# Changing a minibinder against a sigma-24 subunit

The target is the ECF-subfamily RNA polymerase sigma-24 subunit from Bacillus selenitireducens.

Target sequence: MDTKTFLSQAIWLDRLIQSKVEQQGRLKELALKVTTTYQDNPVQGGLRENSRMEASLVDLMALGEEINADIDRLIEVKQEIRRAVKTVDNLSYQPVLEMRYLDGRSWDDVAEIMSYDKRTVHRIHGRAIRELENKGVTKCH

Starting binder: MARERRRRELDREFRELIRALRRSPDEDYEFDIRSLKRLFNRLIDNGNTALAKRAIKALYRARNA

Predicted starting complex, target first:
Amino acid sequence: MDTKTFLSQAIWLDRLIQSKVEQQGRLKELALKVTTTYQDNPVQGGLRENSRMEASLVDLMALGEEINADIDRLIEVKQEIRRAVKTVDNLSYQPVLEMRYLDGRSWDDVAEIMSYDKRTVHRIHGRAIRELENKGVTKCH
Amino acid sequence: MARERRRRELDREFRELIRALRRSPDEDYEFDIRSLKRLFNRLIDNGNTALAKRAIKALYRARNA
Repeated sequence: MDTKTFLSQAIWLDRLIQSKVEQQGRLKELALKVTTTYQDNPVQGGLRENSRMEASLVDLMALGEEINADIDRLIEVKQEIRRAVKTVDNLSYQPVLEMRYLDGRSWDDVAEIMSYDKRTVHRIHGRAIRELENKGVTKCH
Repeated sequence: MARERRRRELDREFRELIRALRRSPDEDYEFDIRSLKRLFNRLIDNGNTALAKRAIKALYRARNA
């Protein structure tokens, strides 16, 4: 796994988890709609509505398990990334990597917080990546 | 031990932040969210994965609320 892919894992997992949490919200709202239908017209909510409710609950359980597993993985990945970032010899480079890859800040935010121009941020990033590649800190466990 | 005392202090801080978030007026909400993010990062550094999991779950719930 190359160094940028290794460092970007937390950003991608965060996006994946957020998408699944939003999907979970939509499934919960669907389940509420089915329940409201039963309350308003119980006879119309016979076997067909029971089957839709059961399918929604199965999907919610499966999605909840996926979210939990993804969060466990995210914590492991963030710990791996933090250990890698701490190997960078120039301590002033560590906040740049932490803000980008652990906190998920944009490169514009990193530049603003550090009071650097974008060219300086890109140079720091490039130097830090080369150092990590030379040290072989690209494994994901 | 110093590690065990720090662990208890972090757990207390987490509970206080969650309580504050539940009562947060709109003007304090972003401050409380940033505080929880900072706590999460400290929990990762401390190796307290159980509490870190609770913290990140709370952050996702707040985004989706």

All structures and binding effects here come from computation, not measurement.

## Step 1: K53→S and R63→N

On the binder's third helix, K53 forms a salt bridge with target D72 and rests against I75, while R63 pairs with target D14 and hydrogen-bonds to Q18. Changing both likely disfavors complex formation strongly. No reliable bound arrangement emerges, plausibly because short, neutral side chains cannot replace either salt bridge.

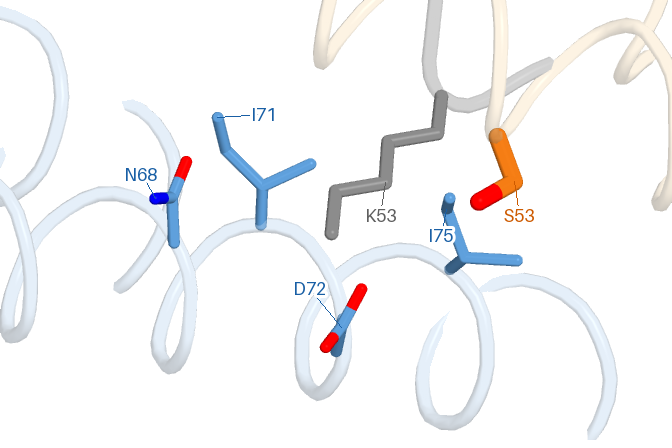
K53→S beside target N68, I71, D72 and I75, with the old side chain gray, the new one orange and target residues blue. Each close-up shows one of several predicted models, with close polar atoms joined by dashes; the description keeps to bonds found in a majority of the models.

## Step 2: K53→T and Y60→R

Binder K53 loses its charge again, and Y60 gives up a ring that lies against target D14, I17, V21 and I71 and hydrogen-bonds to D14. Interaction is predicted to be heavily disfavored. The binder finds no convincing placement. Arginine may suit this largely nonpolar patch poorly, though losing K53 could also be responsible.

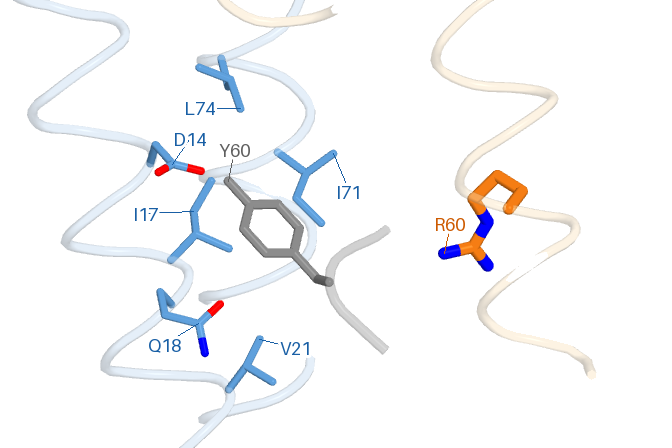
Y60→R overlaid on the template's pose, near target D14, I17, V21 and I71.

## Step 3: Y60→S and R63→K

Both original binder residues engage target D14, Y60 by hydrogen bond and R63 by salt bridge. Compared with the template, the best design so far, this pair produces far looser predicted binding and no dependable pose. Serine probably leaves the nonpolar patch uncovered, while lysine keeps arginine's charge but has fewer ways to hydrogen-bond.

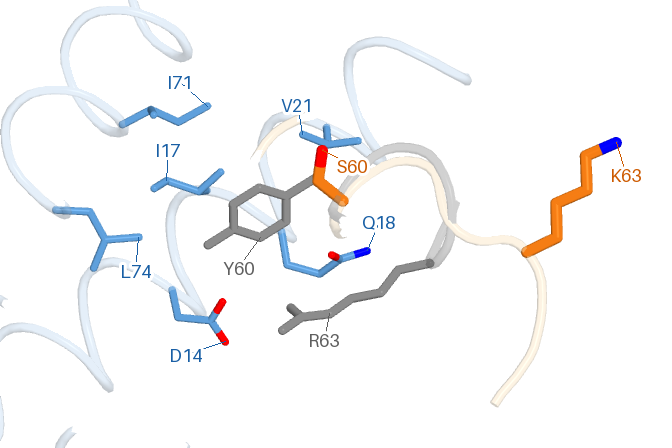
Y60→S and R63→K overlaid on the template's pose, near target D14, Q18 and V21.

## Step 4: A52→I and K53→T

Binder A52 only grazes target I75, next to the K53 bridge to D72. The variant likely binds much more loosely than the template, and its position is uncertain. The bridge is presumably lost, and two side chains branched close to the backbone may also weaken the helix.

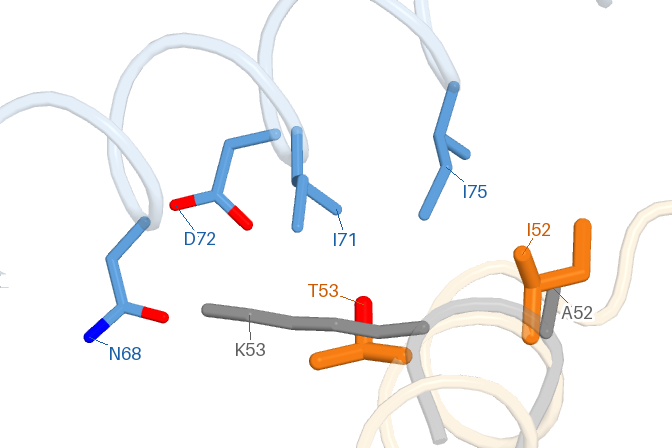
A52→I and K53→T overlaid on the template's pose, near target D72 and I75.

## Step 5: K53→F and R63→Q

The binder's partners for target D72 and D14 both become neutral, this time keeping more bulk. When modeled, the complex is greatly destabilized and has no trustworthy arrangement. Together with step 1, this suggests that size cannot substitute for charge at one or both positions.

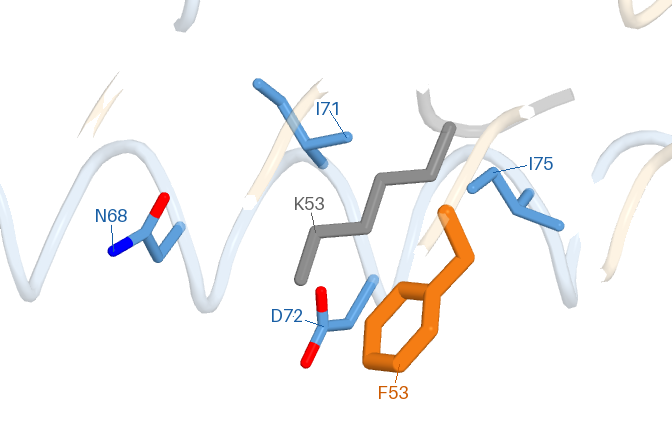
K53→F beside target N68, I71, D72 and I75.

## Step 6: D45→S and K57→Y

D45, on the binder's second helix, forms a salt bridge with target R82. Binder K57 hydrogen-bonds to target N68 and touches I71. The changes compromise predicted affinity.

S45 hardly reaches R82, and Y57 lies against target I67 and I71. Binder Y60 loses I71, and binder R61 comes near the like-charged target K28. The new packing apparently fails to repay the lost polar contacts.

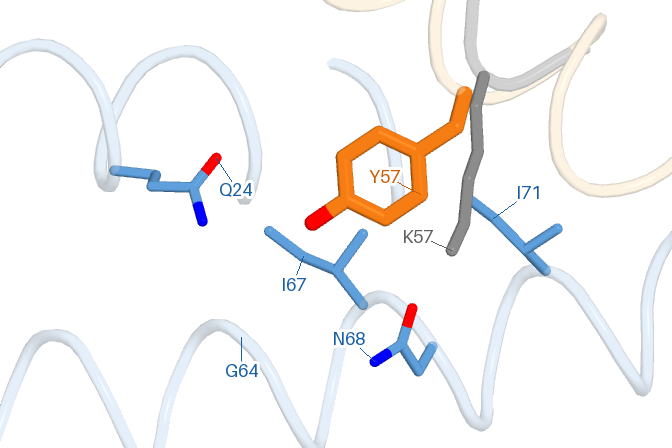
K57→Y near target I67, N68 and I71.

## Step 7: K53→P and N64→E

Binder K53 pairs with target D72, and N64, near the binder's end, touches target V21. These changes likely disfavor complex formation sharply, leaving no credible pose. Proline removes the charge and tends to break a helix, while glutamate might be repelled by target E22.

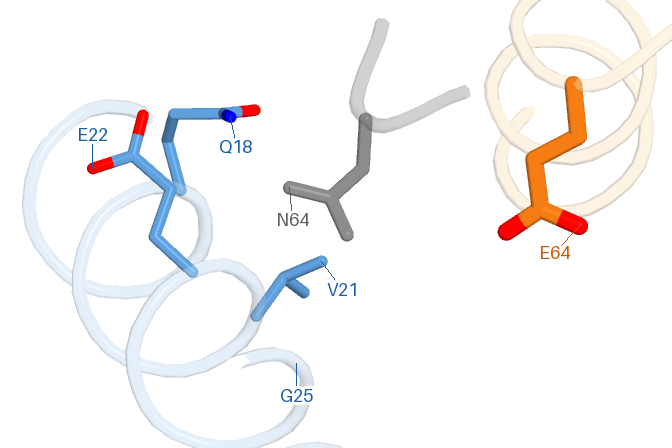
N64→E overlaid on the template's pose, near target Q18, V21 and E22.

## Step 8: F40→Y and I44→E

On the binder's second helix, F40 lies along target K78, and I44 contacts target I75 and Q79. Interaction is expected to be strongly disfavored, and the binder cannot be placed reliably. Both changes add polarity to a packing surface. Burying glutamate against I75 seems the costlier, but neither is tested alone.

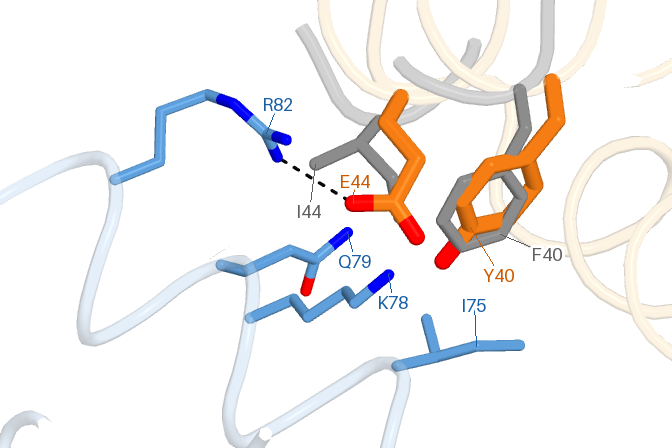
F40→Y and I44→E beside target I75, K78, Q79 and R82.

## Step 9: F31→R and R38→A

Both positions lie on the binder's second helix, without lasting target contact. The pair produces tighter predicted binding than the template and is carried forward.

Neither new residue engages the target steadily. Elsewhere, binder K53 gains contact with target N68, and binder I44 loses I75. These shifts do not explain the gain, which may be indirect.

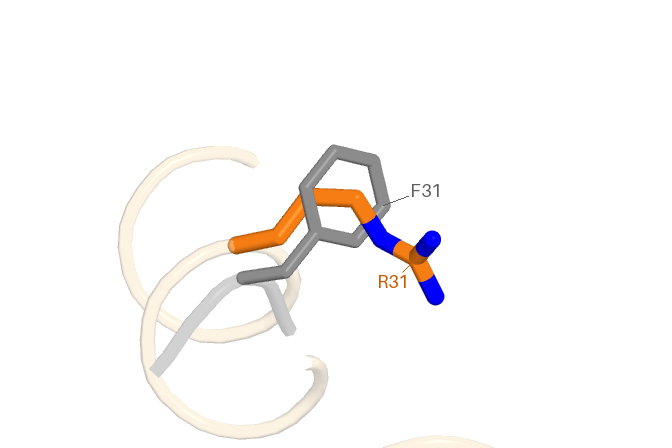
F31→R, with no target residue close enough to draw.

## Step 10: S24→A and A55→T

Binder S24 sits in a loop and A55 in the third helix, and neither touches the target consistently. The variant is likely on par with the template, which stays. The replacements also remain clear of the target, probably explaining the tolerance.

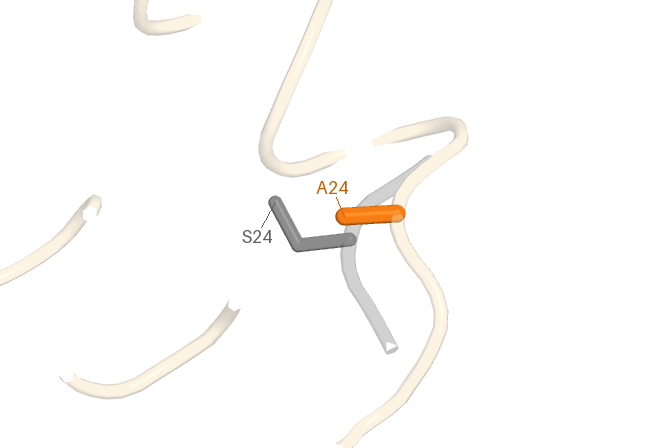
S24→A, with no target residue near enough to show.

## Step 11: K37→H and I56→F

Binder K37, on the second helix, has no stable target contact, while I56, on the third, brushes target I71 and L74. The modeled complex is severely destabilized, with no clear placement. The new rings might crowd the interface in this template, but the pair cannot show that either is harmful alone.

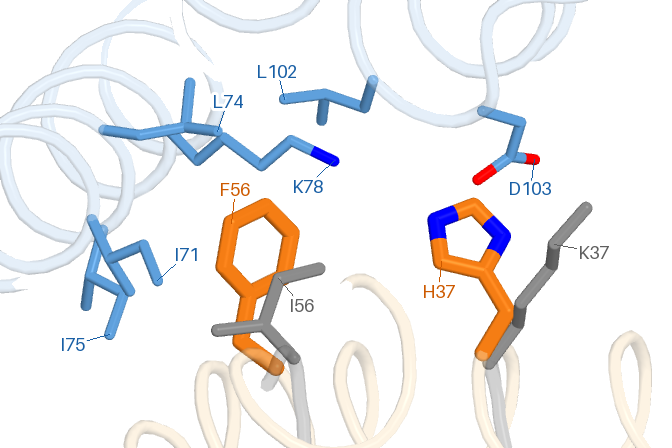
K37→H and I56→F near target I71, L74, K78 and D103.

## Step 12: R63→V and N64→M

In the current template, binder R63 pairs with target D14 and touches Q18, while N64 hydrogen-bonds to Q18 and touches V21. The changes badly compromise predicted affinity, and no reliable pose remains. Nonpolar side chains cannot supply those polar bonds, a plausible cause.

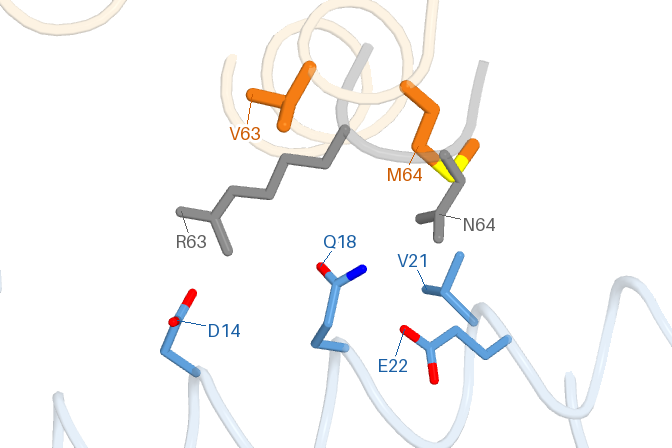
R63→V and N64→M overlaid on the template's pose, near target D14, Q18, V21 and E22.

## Step 13: K37→H and K57→R

Binder K37 still has no regular partner, and K57 hydrogen-bonds to target N68 and touches I71. The changes likely favor complex formation, and both enter the template.

H37 hydrogen-bonds to target K78 and rests on D103, while R57 keeps the N68 bond. Binder F40 gains target L74, and N41 gains a hydrogen bond to K78. Against that, binder R34 nears the like-charged target R105, and D45 and K53 lose some packing. The richer network around K78 may drive the gain, although R57 could contribute. Histidine at 37 is evidently not harmful in every setting.

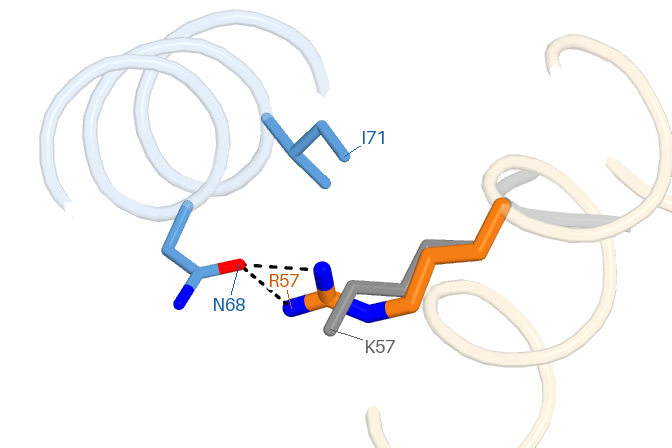
K57→R beside target N68 and I71.

## Step 14: T49→F and N64→A

Binder T49, early in the third helix, now only skims target I75, and N64 touches target V21 and E22. Interaction is predicted to be favored, so both changes are kept.

F49 lies against target I75 and Q79, and A64 retains contact with E22. The ring probably covers surface that threonine could scarcely reach, and alanine may steady the helix end. Their contributions cannot be separated.

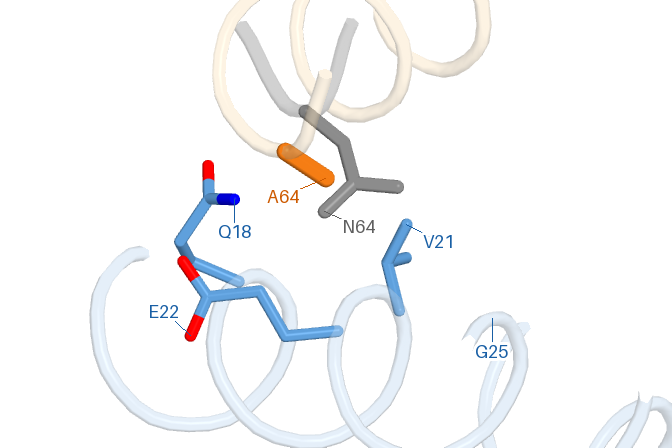
N64→A near target Q18, V21, E22 and G25.

## Step 15: R34→G and R61→A

Binder R34, on the second helix, forms a salt bridge with target D109 but also presses against the positive R105. Binder R61 just reaches target V21. The pair produces roughly equivalent predicted binding, and the template stays. Neither replacement holds a target contact. Losing an attraction and a repulsion together may cancel out.

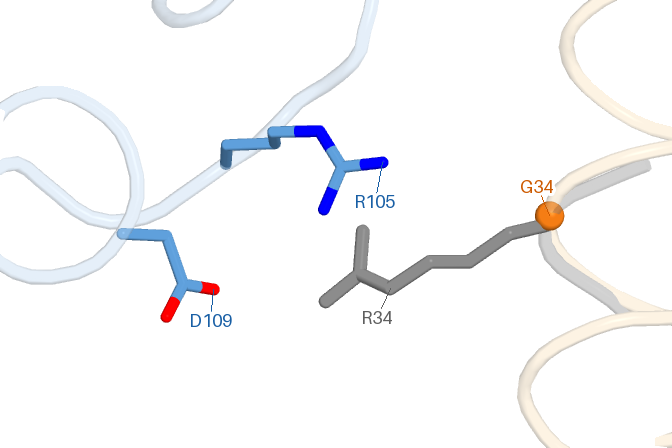
R34→G near target R105 and D109.

## Step 16: R34→G and I56→F

Binder R34 again gives up its place by target R105 and D109, and I56 now rests on target I71. The variant likely binds about as well as the template and is not kept.

G34 grazes target D103 and R105, while F56 lies against L74 and K78. The binder gains hydrogen bonds from S35 and the R31 backbone to target R105, and from H37 to target D14. However, H37 loses its bond to the D103 backbone, and F40 loses L74 and I75. This looks like an even trade, and comparison with step 11 suggests that F56's effect depends on its surroundings.

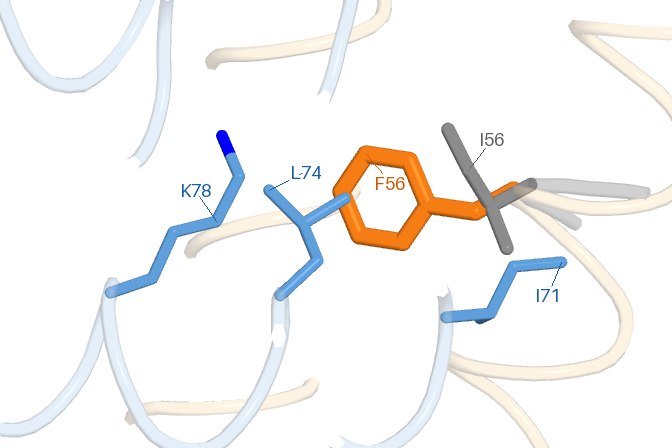
I56→F beside target I71, L74 and K78.

## Step 17: R34→G and A58→L

Binder R34 borders target R105 and D109, while A58, on the third helix, has no consistent target contact. When modeled, the complex is destabilized, so the template stays. Neither new residue engages the target steadily. Because G34 is tolerated in steps 15 and 16, suspicion falls on L58 or the combination, though the contacts offer no explanation.

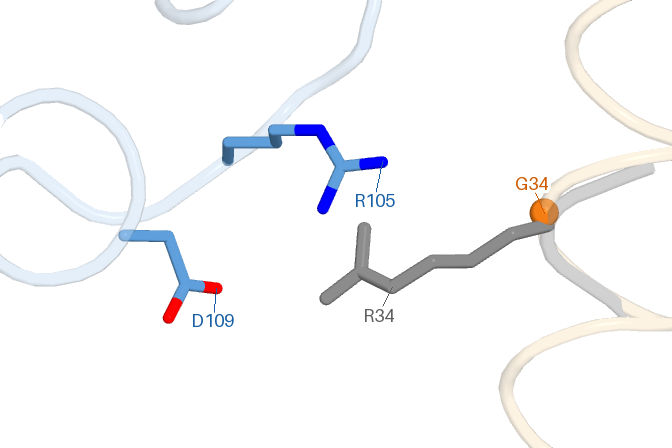
R34→G beside target R105 and D109.

## The best design

The best design comes from step 14 and carries F31→R, K37→H, R38→A, T49→F, K57→R and N64→A. It is predicted to bind far better than the starting binder, with a confidently modeled interface.

Final binder: MARERRRRELDREFRELIRALRRSPDEDYERDIRSLHALFNRLIDNGNFALAKRAIRALYRARAA

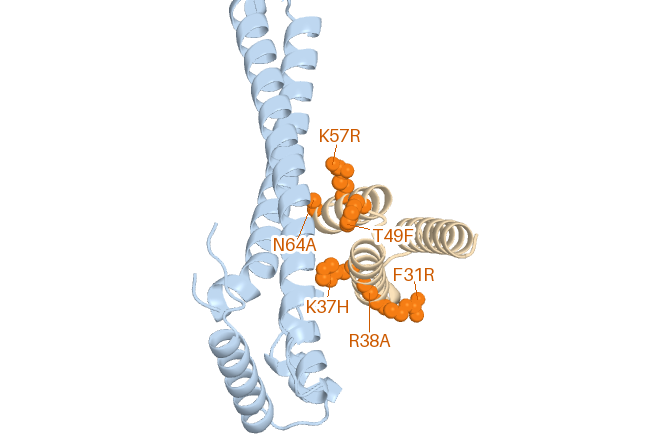
The final complex, with the target pale blue, the binder pale orange and side chains that differ from the start as orange spheres.

## What this target wants from a binder

The predictions favor nonpolar packing bordered by matched charges. Binder F40, I44 and F49 cover the target helix around L74, I75, K78 and Q79, with I56 on I71. Y60 provides a ring for target I17 and V21 and a hydroxyl for D14.

Around these, the predictions favor long, positive side chains at binder 53 and 63, facing target D72 and D14, and an acid at 45, facing R82. Hydrogen-bonding residues suit 37 and 41, near target K78 and D103, and 57, near N68. A small alanine fits at 64, while binder 24, 34, 55 and 61 appear more forgiving.

The predictions argue against removing the salt bridges at 45, 53 and 63, replacing Y60, making the 40 and 44 surface polar, or putting proline in a contact helix. Because every change is tested in a pair, these preferences for single positions remain inferences.